# Nanobody replacements at a helical surface of a DUF4406 protein

The surface covered by the binder is a largely helical patch on a bacterial DUF4406 domain-containing protein, with contributions from strands and loops. It mixes charged and small polar side chains with aromatic and aliphatic ones. The binder is a 120-residue nanobody with three variable loops, CDR1, CDR2 and CDR3.

Target sequence: MRIYVAGPMTGFPNLNFPAFHEAARRLRAAGHEVVNPAEINADPSTGWVECMRADIRELVTCDAIHLLPGWERSRGATLEVHIAKTLGFEVTTHEEVTA

Starting nanobody: QVQLQESGGGLVQPGGSLRLSCAASGSTSTPDTMGWYRQDPGKGRELVALIDIFGMPFYAGSVKGRFTISRDNAKNTVYLEMSSLKPEDTAVYYCNALYDDGGDLLEDFWGQGTQVTVSS

Predicted starting complex, target first:
Amino acid sequence: MRIYVAGPMTGFPNLNFPAFHEAARRLRAAGHEVVNPAEINADPSTGWVECMRADIRELVTCDAIHLLPGWERSRGATLEVHIAKTLGFEVTTHEEVTA
Amino acid sequence: QVQLQESGGGLVQPGGSLRLSCAASGSTSTPDTMGWYRQDPGKGRELVALIDIFGMPFYAGSVKGRFTISRDNAKNTVYLEMSSLKPEDTAVYYCNALYDDGGDLLEDFWGQGTQVTVSS
């Protein structure tokens, strides 16, 4: 599947990029194509709206959304989850049971 | 100051049903997101269900298909209809409300919890 990774960035060390990159690594190792916002918006000087526009353009091309811990506290991630569910995406979390 | 008041917990047999309610007061704003978490003794809080201001729900996999979350924005109240209850649903259930204060993170508030016990 083509999977979008969603989670909080603002307020985390290194904009939470390590968590985004680790999730992308795991999902790619499982054979999925991954859209990773930390790879899209690598420049930390890019404004929030500009980042969100780039992210949403990629989000709408995906089949599924993968949620990092803390996503529910993030204004951006909760918007992305709303869009994904409206578009019928499969939703998974970091704590989802594999069985 | 925001305050959350839960109600509706109790003791029920396996397969039974309960309805939890939580009303938010103390703010002129409508919460962006409301929801329920649960906690077993000695463990961290586990997300059960969330519902956004437009009524879009999110459920943990363990409760999907058995629980239904809804909200009444006029009353700033969230409800959790629990059916087909199992012993593993036994926990203290906490209401959570998240407010958009204009920042990148939502400001969260918690209720005091209501006990749900599922036992024969």
């Amino acid at each position: 599947m083509r999977i979008y990774v969603a989670g909080p960035m603002t307020g985390f060390p290194n904009l939470n990029f390590p968590a985004f990159h680790e999730a992308a690594r795991r999902l790619r190792a499982a054979g999925h194509e991954v859209v990773n916002p930390a790879e899209i918006n690598a420049d930390p000087s890019t404004g929030w709206v500009e980042c969100m526009r780039a992210d949403i353009r990629e989000l709408v091309t995906c089949d599924a959304i993968h949620l990092l811990p803390g996503w529910e506290r993030s204004r951006g991630a909760t918007l992305e989850v709303h869009i994904a569910k409206t578009l019928g995406f499969e939703v998974t979390t970091h704590e989802e049971v594999t069985a | 100051q925001v305050q959350l008041q839960e109600s509706g917990g109790g003791l029920v047999q396996p397969g039974g049903s309960l309805r939890l309610s939580c009303a938010a007061s103390g703010s002129t704003s409508t919460p962006d997101t409301m929801g329920w978490y649960r906690q077993d003794p000695g463990k961290g809080r586990e997300l059960v269900a969330l519902i956004d201001i437009f009524g879009m729900p999110f459920y943990a996999g363990s409760v999907k298909g058995r629980f239904t979350i809804s909200r009444d924005n006029a009353k700033n109240t969230v409800y959790l209809e629990m059916s087909s209850l199992k012993p593993e649903d036994t926990a203290v259930y906490y209401c959570n409300a998240l407010y958009d204060d204009g920042g990148d993170l939502l400001e969260d508030f918690w209720g005091q919890g209501t006990q749900v016990t599922v036992s024969s």

All structures and binding outcomes here are computed predictions, with no affinity measurements behind them. Residues are numbered sequentially along each chain, not by an antibody scheme. Each round modifies the baseline, the best design so far, and is compared with it.

## Round 1: Asp52Ser

Asp52Ser, in CDR2, is predicted to impair binding. Serine removes a negative charge and shortens the side chain. Neither the starting design nor the variant can be placed reliably on the target, so no contact explains the result, and Asp52 stays.

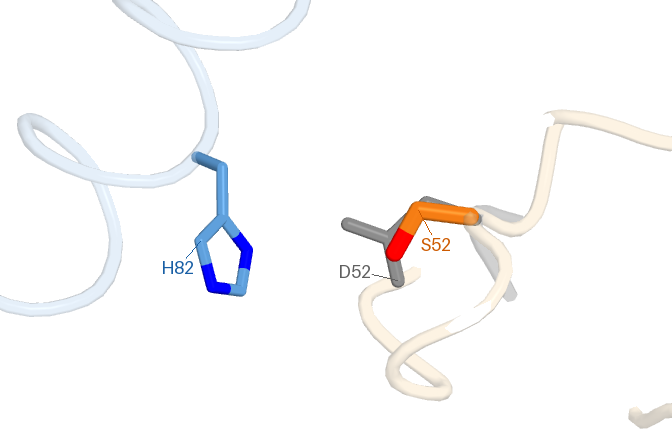
Asp52Ser near target His82, with the old side chain in gray, the new one in orange and the target's residues in blue. Each close-up shows one of several predicted models, with close polar atoms joined by dashes; the text goes by what most predictions agree on, which may be fewer bonds.

## Round 2: Met56Trp

Met56Trp, also in CDR2, gives a poorer predicted binder. A rigid indole may be harder to accommodate than flexible methionine, but there is no dependable model of the complex to confirm this. Met56 is retained.

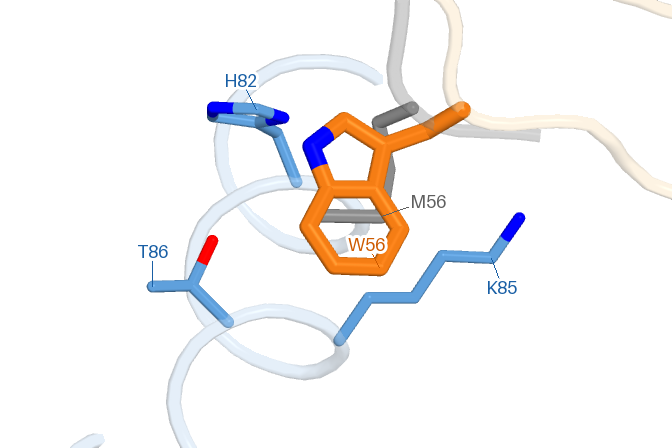
Met56Trp beside target His82, Lys85 and Thr86.

## Round 3: Asp52Glu and Asp108Phe

Asp52Glu in CDR2 and Asp108Phe in CDR3 together come out behind in the prediction. One lengthens an acidic side chain, while the other trades an acid for an aromatic ring. The binding geometry remains uncertain, and neither is kept.

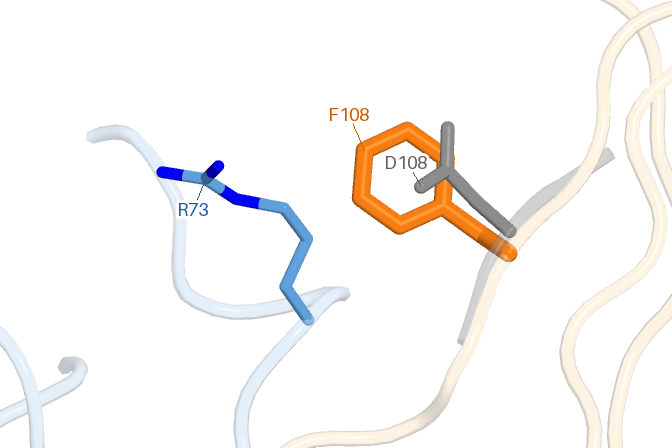
Asp108Phe with target Arg73.

## Round 4: Phe54Asn and Leu98Glu

Combining Phe54Asn in CDR2 with Leu98Glu in CDR3 is expected to reduce affinity. Both make a hydrophobic position polar, which could raise the cost of burying it, though no trustworthy contacts support that inference. The baseline is unchanged.

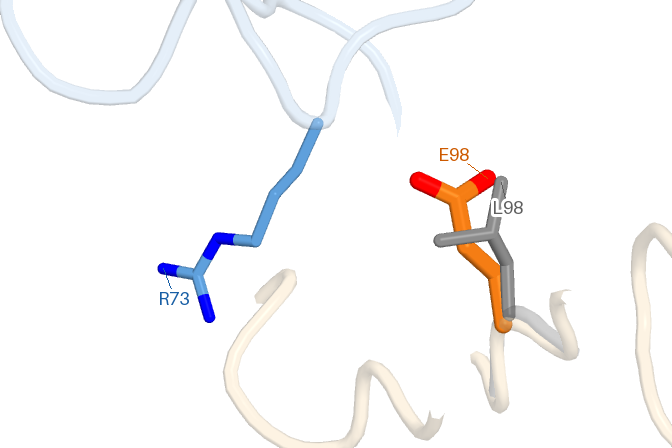
Leu98Glu near target Arg73, with the old binder laid onto the new pose.

## Round 5: Met56Phe and Leu98Gly

With Met56Phe in CDR2 and Leu98Gly in CDR3, the nanobody is less likely to bind, by the model. One loop gains a ring and the other loses a side chain. Their effects cannot be separated, the docking is still unresolved, and both are dropped.

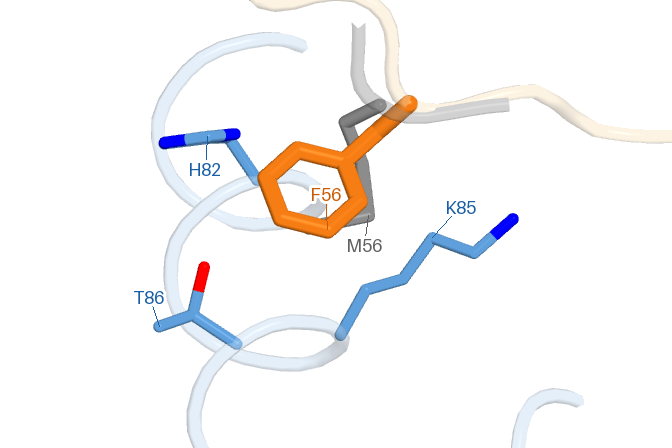
Met56Phe alongside target His82, Lys85 and Thr86.

## Round 6: Asp52Leu and Phe58Tyr

The CDR2 pair Asp52Leu and Phe58Tyr is predicted to impair binding and is discarded. Leucine replaces a carboxylate with hydrocarbon, and tyrosine adds a hydroxyl to an existing ring. Every variant lacking Asp52 has fallen behind, suggesting that aspartate is useful there, but only serine has been tested alone and none docks convincingly.

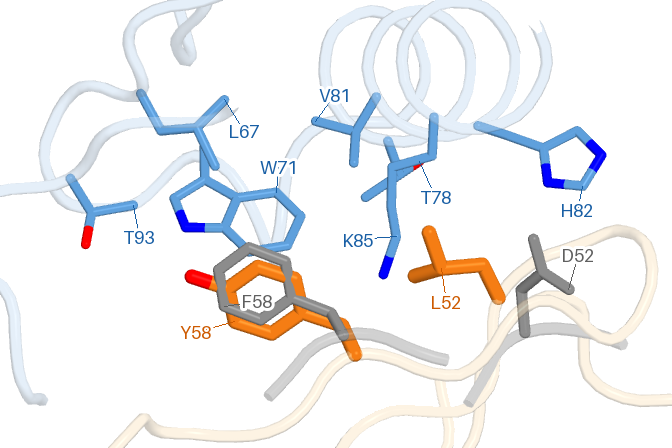
Phe58Tyr and Asp52Leu among target residues including Leu67, Trp71, Thr78 and His82.

## Round 7: Phe58Arg and Leu98Arg

Phe58Arg in CDR2 and Leu98Arg in CDR3 make a poorer predicted binder. Two hydrophobic side chains become long and positively charged, which may suit a patch bearing its own arginines badly. Without a settled orientation this is conjecture, and the starting design remains the baseline.

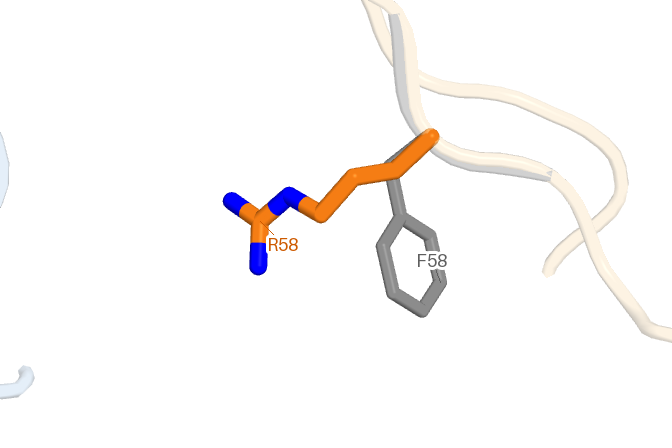
Phe58Arg, with the old binder laid onto the new pose and no target residue close enough to draw.

## Round 8: Gly103Tyr

Gly103Tyr, in CDR3, leaves predicted binding about the same. Putting a large ring at a flexible glycine brings no evident gain or penalty, and the complex stays poorly defined. Gly103 is retained.

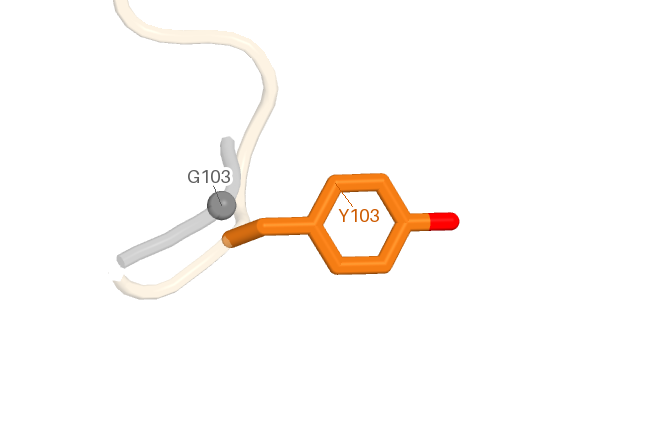
Gly103Tyr, with no target residue near enough to be shown.

## Round 9: Pro57Leu and Asp104His

Pro57Leu in CDR2, together with Asp104His in CDR3, is expected to reduce affinity. The first releases a backbone constraint and the second removes a negative charge. No reliable interface shows which matters, and neither is carried forward.

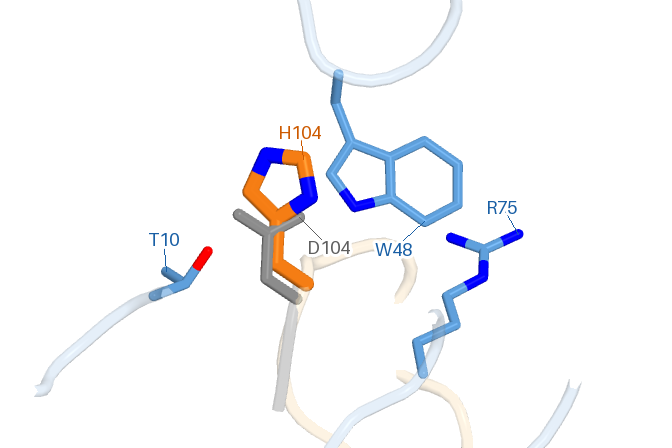
Asp104His with target Thr10, Trp48 and Arg75.

## Round 10: Leu50Pro and Phe58Tyr

The CDR2 pair Leu50Pro and Phe58Tyr is predicted to improve binding. The nanobody now takes a well-defined position: its Pro50 rests against target Trp71 and Glu72, and its Tyr58 lies against target Leu67, Trp71 and Val91.

Both rings plausibly suit the nonpolar surface around target Trp71. Neither replacement has been tested alone, however, and Tyr58 fell behind when paired with Leu52, so the credit belongs to the pair. Both enter the baseline.

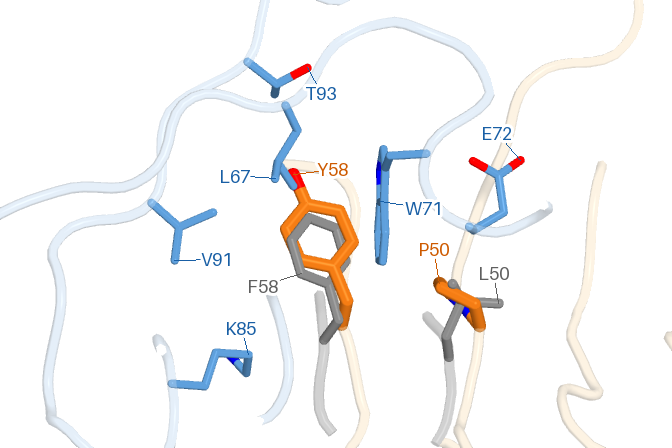
Phe58Tyr and Leu50Pro among target residues including Leu67, Trp71, Glu72 and Val91.

## Round 11: Asp108Trp

Asp108Trp, in CDR3, comes out far behind in the prediction. In the baseline, Asp108 lies against target Arg73 and forms a salt bridge with it, whereas the tryptophan variant cannot be docked with confidence. Losing the charge pair and adding bulk in these surroundings may both contribute. Asp108 stays.

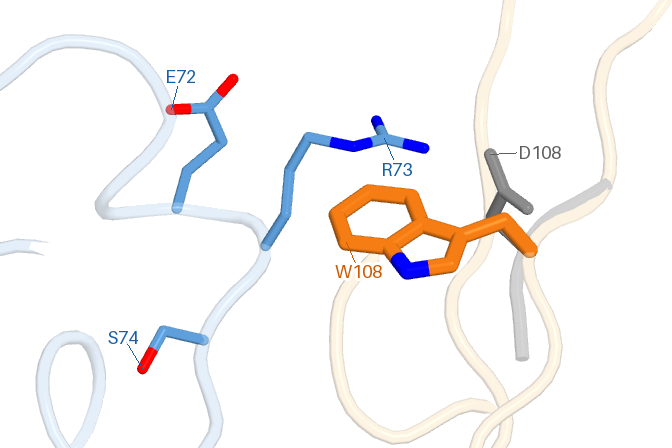
Asp108Trp near target Glu72, Arg73 and Ser74, with the variant laid onto the earlier design's pose.

## Round 12: Leu98Phe

Leu98Phe, in CDR3, yields a poorer predicted binder. Leu98 touches target Arg73, and with phenylalanine there the nanobody loses its defined placement. Room beside that arginine may be too limited for a larger, stiffer side chain. The replacement is discarded.

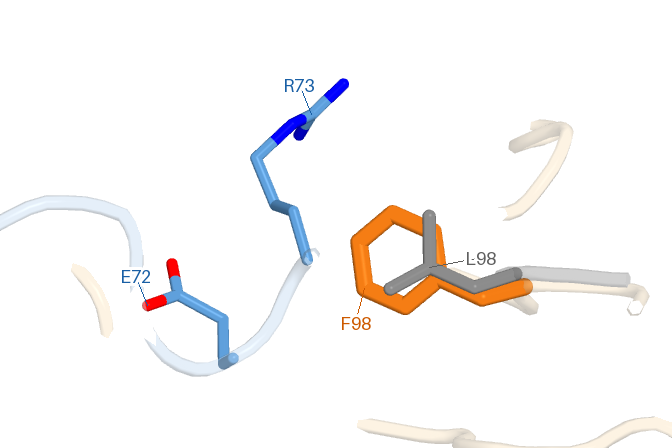
Leu98Phe beside target Glu72 and Arg73.

## Round 13: Asp32Trp

Asp32Trp, in CDR1, is expected to enhance affinity. The aspartate makes no lasting contact with the target, while the tryptophan hydrogen-bonds to target Thr78. Binder Asp100 also comes to rest against target Arg75. The indole, which is large and carries a hydrogen-bond donor, probably reaches a helical surface that the short acid cannot. Trp32 joins the baseline.

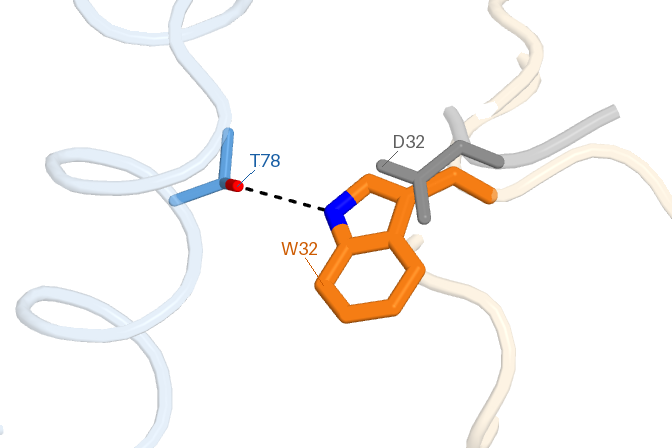
Asp32Trp with target Thr78.

## Round 14: Leu98Gly

Leu98Gly, in CDR3, makes the nanobody more likely to bind, by the model. Position 98 gives up its contact with target Arg73, and the binder's framework residues Tyr37 and Asn96 lose their hydrogen bonds to that arginine. In exchange, binder Leu105 meets Arg73, and binder Asp104 hydrogen-bonds to target Ser74 and the backbone of target Gly76.

Glycine has no steady contact of its own, so the benefit seems indirect: added space or flexibility may let CDR3 settle onto the target. Its showing in round 5 came with Met56Phe and a different baseline. Gly98 is carried forward.

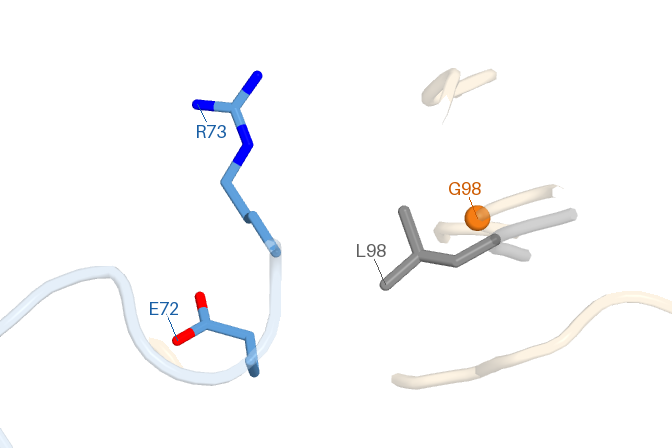
Leu98Gly beside target Glu72 and Arg73.

## Round 15: Phe54Arg

Phe54Arg, in CDR2, comes out about level in the prediction. Either side chain leans on target His82, perhaps because a flat guanidinium group and its aliphatic stem can stand in for a ring. Binder Tyr58 loses a contact with target Thr93 at no evident net cost. The baseline keeps Phe54.

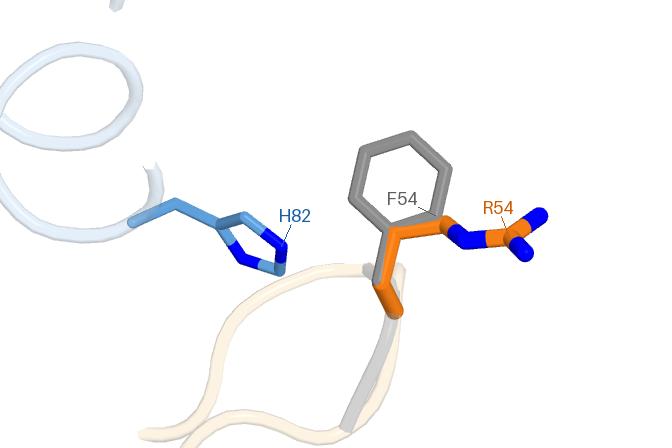
Phe54Arg with target His82.

## Round 16: Trp32Phe and Gly103Tyr

Trp32Phe in CDR1 and Gly103Tyr in CDR3 leave expected affinity essentially unchanged. Trp32 now lies against target Arg75 as well as bonding to Thr78, whereas Phe32 lacks the bond but touches target Arg75, Thr78 and Leu79. The Gly103 backbone hydrogen-bonds to Arg75, which Tyr103 only grazes.

Elsewhere, binder Gly102 loses its backbone bond to Arg75, and binder Tyr58 and Leu106 part from target Thr93 and Ser74, respectively. Broader packing at position 32 may offset these losses, though the paired change cannot establish that. Neither replacement is adopted.

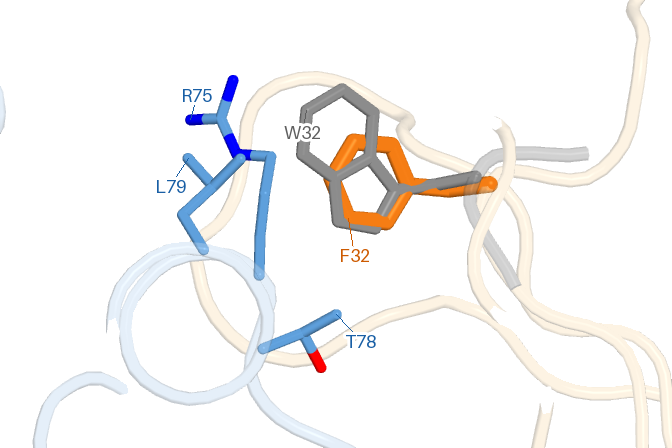
Trp32Phe with target Arg75, Thr78 and Leu79.

## Round 17: Gly102Val

Gly102Val, in CDR3, is predicted to impair binding. The backbone hydrogen bond to target Arg75 survives, binder Asp101 adds another, and binder Asp104 gains packing against target Ser74, while binder Leu105 leaves target Arg73. These contacts do not clearly explain the decline, although a branched side chain may strain a loop shape that glycine permits. Gly102 stays.

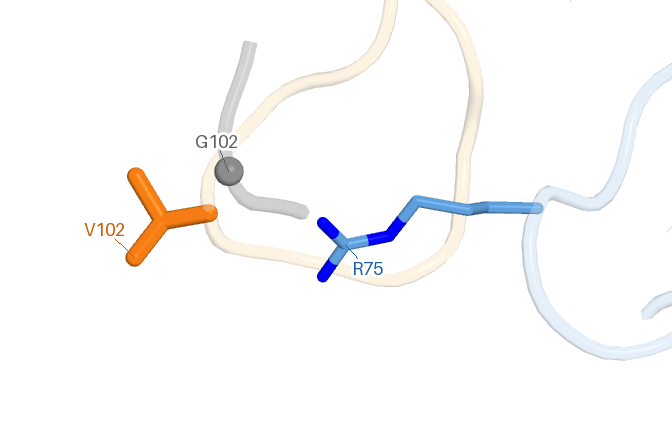
Gly102Val near target Arg75.

## Round 18: Pro50Leu and Asp108Trp

Pro50Leu in CDR2 and Asp108Trp in CDR3 give a better predicted binder. The restored Leu50 touches target Trp71 and Glu72, as proline does. Trp108 trades the salt bridge to target Arg73 for packing against both Glu72 and Arg73. Binder Leu106 gains a backbone hydrogen bond to Arg73, and binder Asp104 settles against target Ser74, while framework Tyr37 and Leu47 lose their contacts with Glu72.

The same tryptophan fell far behind in round 11, when the binder carried Asp32, Pro50 and Leu98. Since Leu98 also touched Arg73, its removal may have made room for the indole, but the return of Leu50 could matter too. Both replacements are kept.

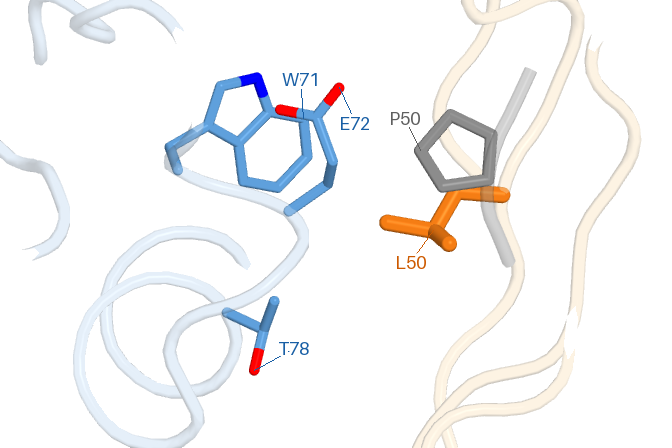
Pro50Leu with target Trp71, Glu72 and Thr78.

## The resulting design

The round 18 design is the best overall, a far better predicted binder than the start, with a confidently modelled interface. Its net replacements are Asp32Trp, Phe58Tyr, Leu98Gly and Asp108Trp.

Final nanobody: QVQLQESGGGLVQPGGSLRLSCAASGSTSTPWTMGWYRQDPGKGRELVALIDIFGMPYYAGSVKGRFTISRDNAKNTVYLEMSSLKPEDTAVYYCNAGYDDGGDLLEWFWGQGTQVTVSS

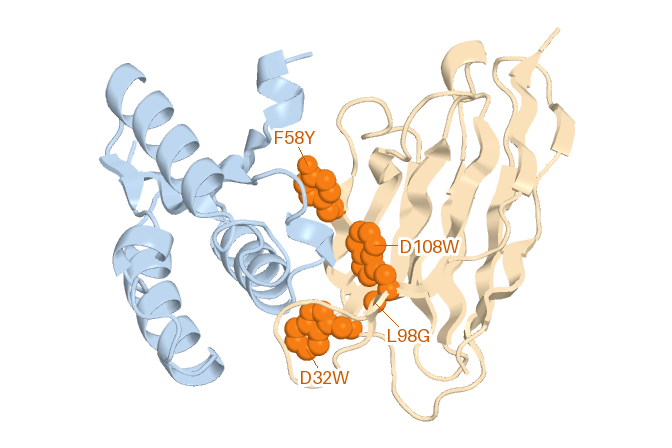
The whole final complex, with the target in pale blue, the binder in pale orange and side chains that differ from the start as orange spheres.

## What this target wants from a binder

The predictions favor a CDR3 that follows the target from Glu72 to Gly76. Target Arg75 takes a salt bridge from binder Asp100 and backbone hydrogen bonds from Gly102, Gly103 and Asp104, and Asp104 also bonds to target Trp48 and Ser74. Binder Leu105, Leu106 and Trp108 cover target Arg73. Glycine is favored at binder positions 98 and 102, probably for space and backbone freedom.

In CDR1, the predictions favor an aromatic residue at position 32, next to target Arg75 and Thr78. In CDR2, they favor largely nonpolar side chains around target Trp71, supplied by Leu50 and Tyr58. Binder Asp52, Phe54 and Met56 gather around target His82, with the aspartate providing a hydrogen bond and position 54 also tolerating arginine.

The replacements to avoid, by the model, are serine at binder position 52, tryptophan at 56, phenylalanine at 98 and valine at 102. Charged residues at 58 and 98 also fare poorly, though only paired changes test them. Tryptophan at 108 depends on its setting: the predictions strongly disfavor it alongside Asp32, Pro50 and Leu98, yet favor the design that combines it with Trp32, Leu50 and Gly98.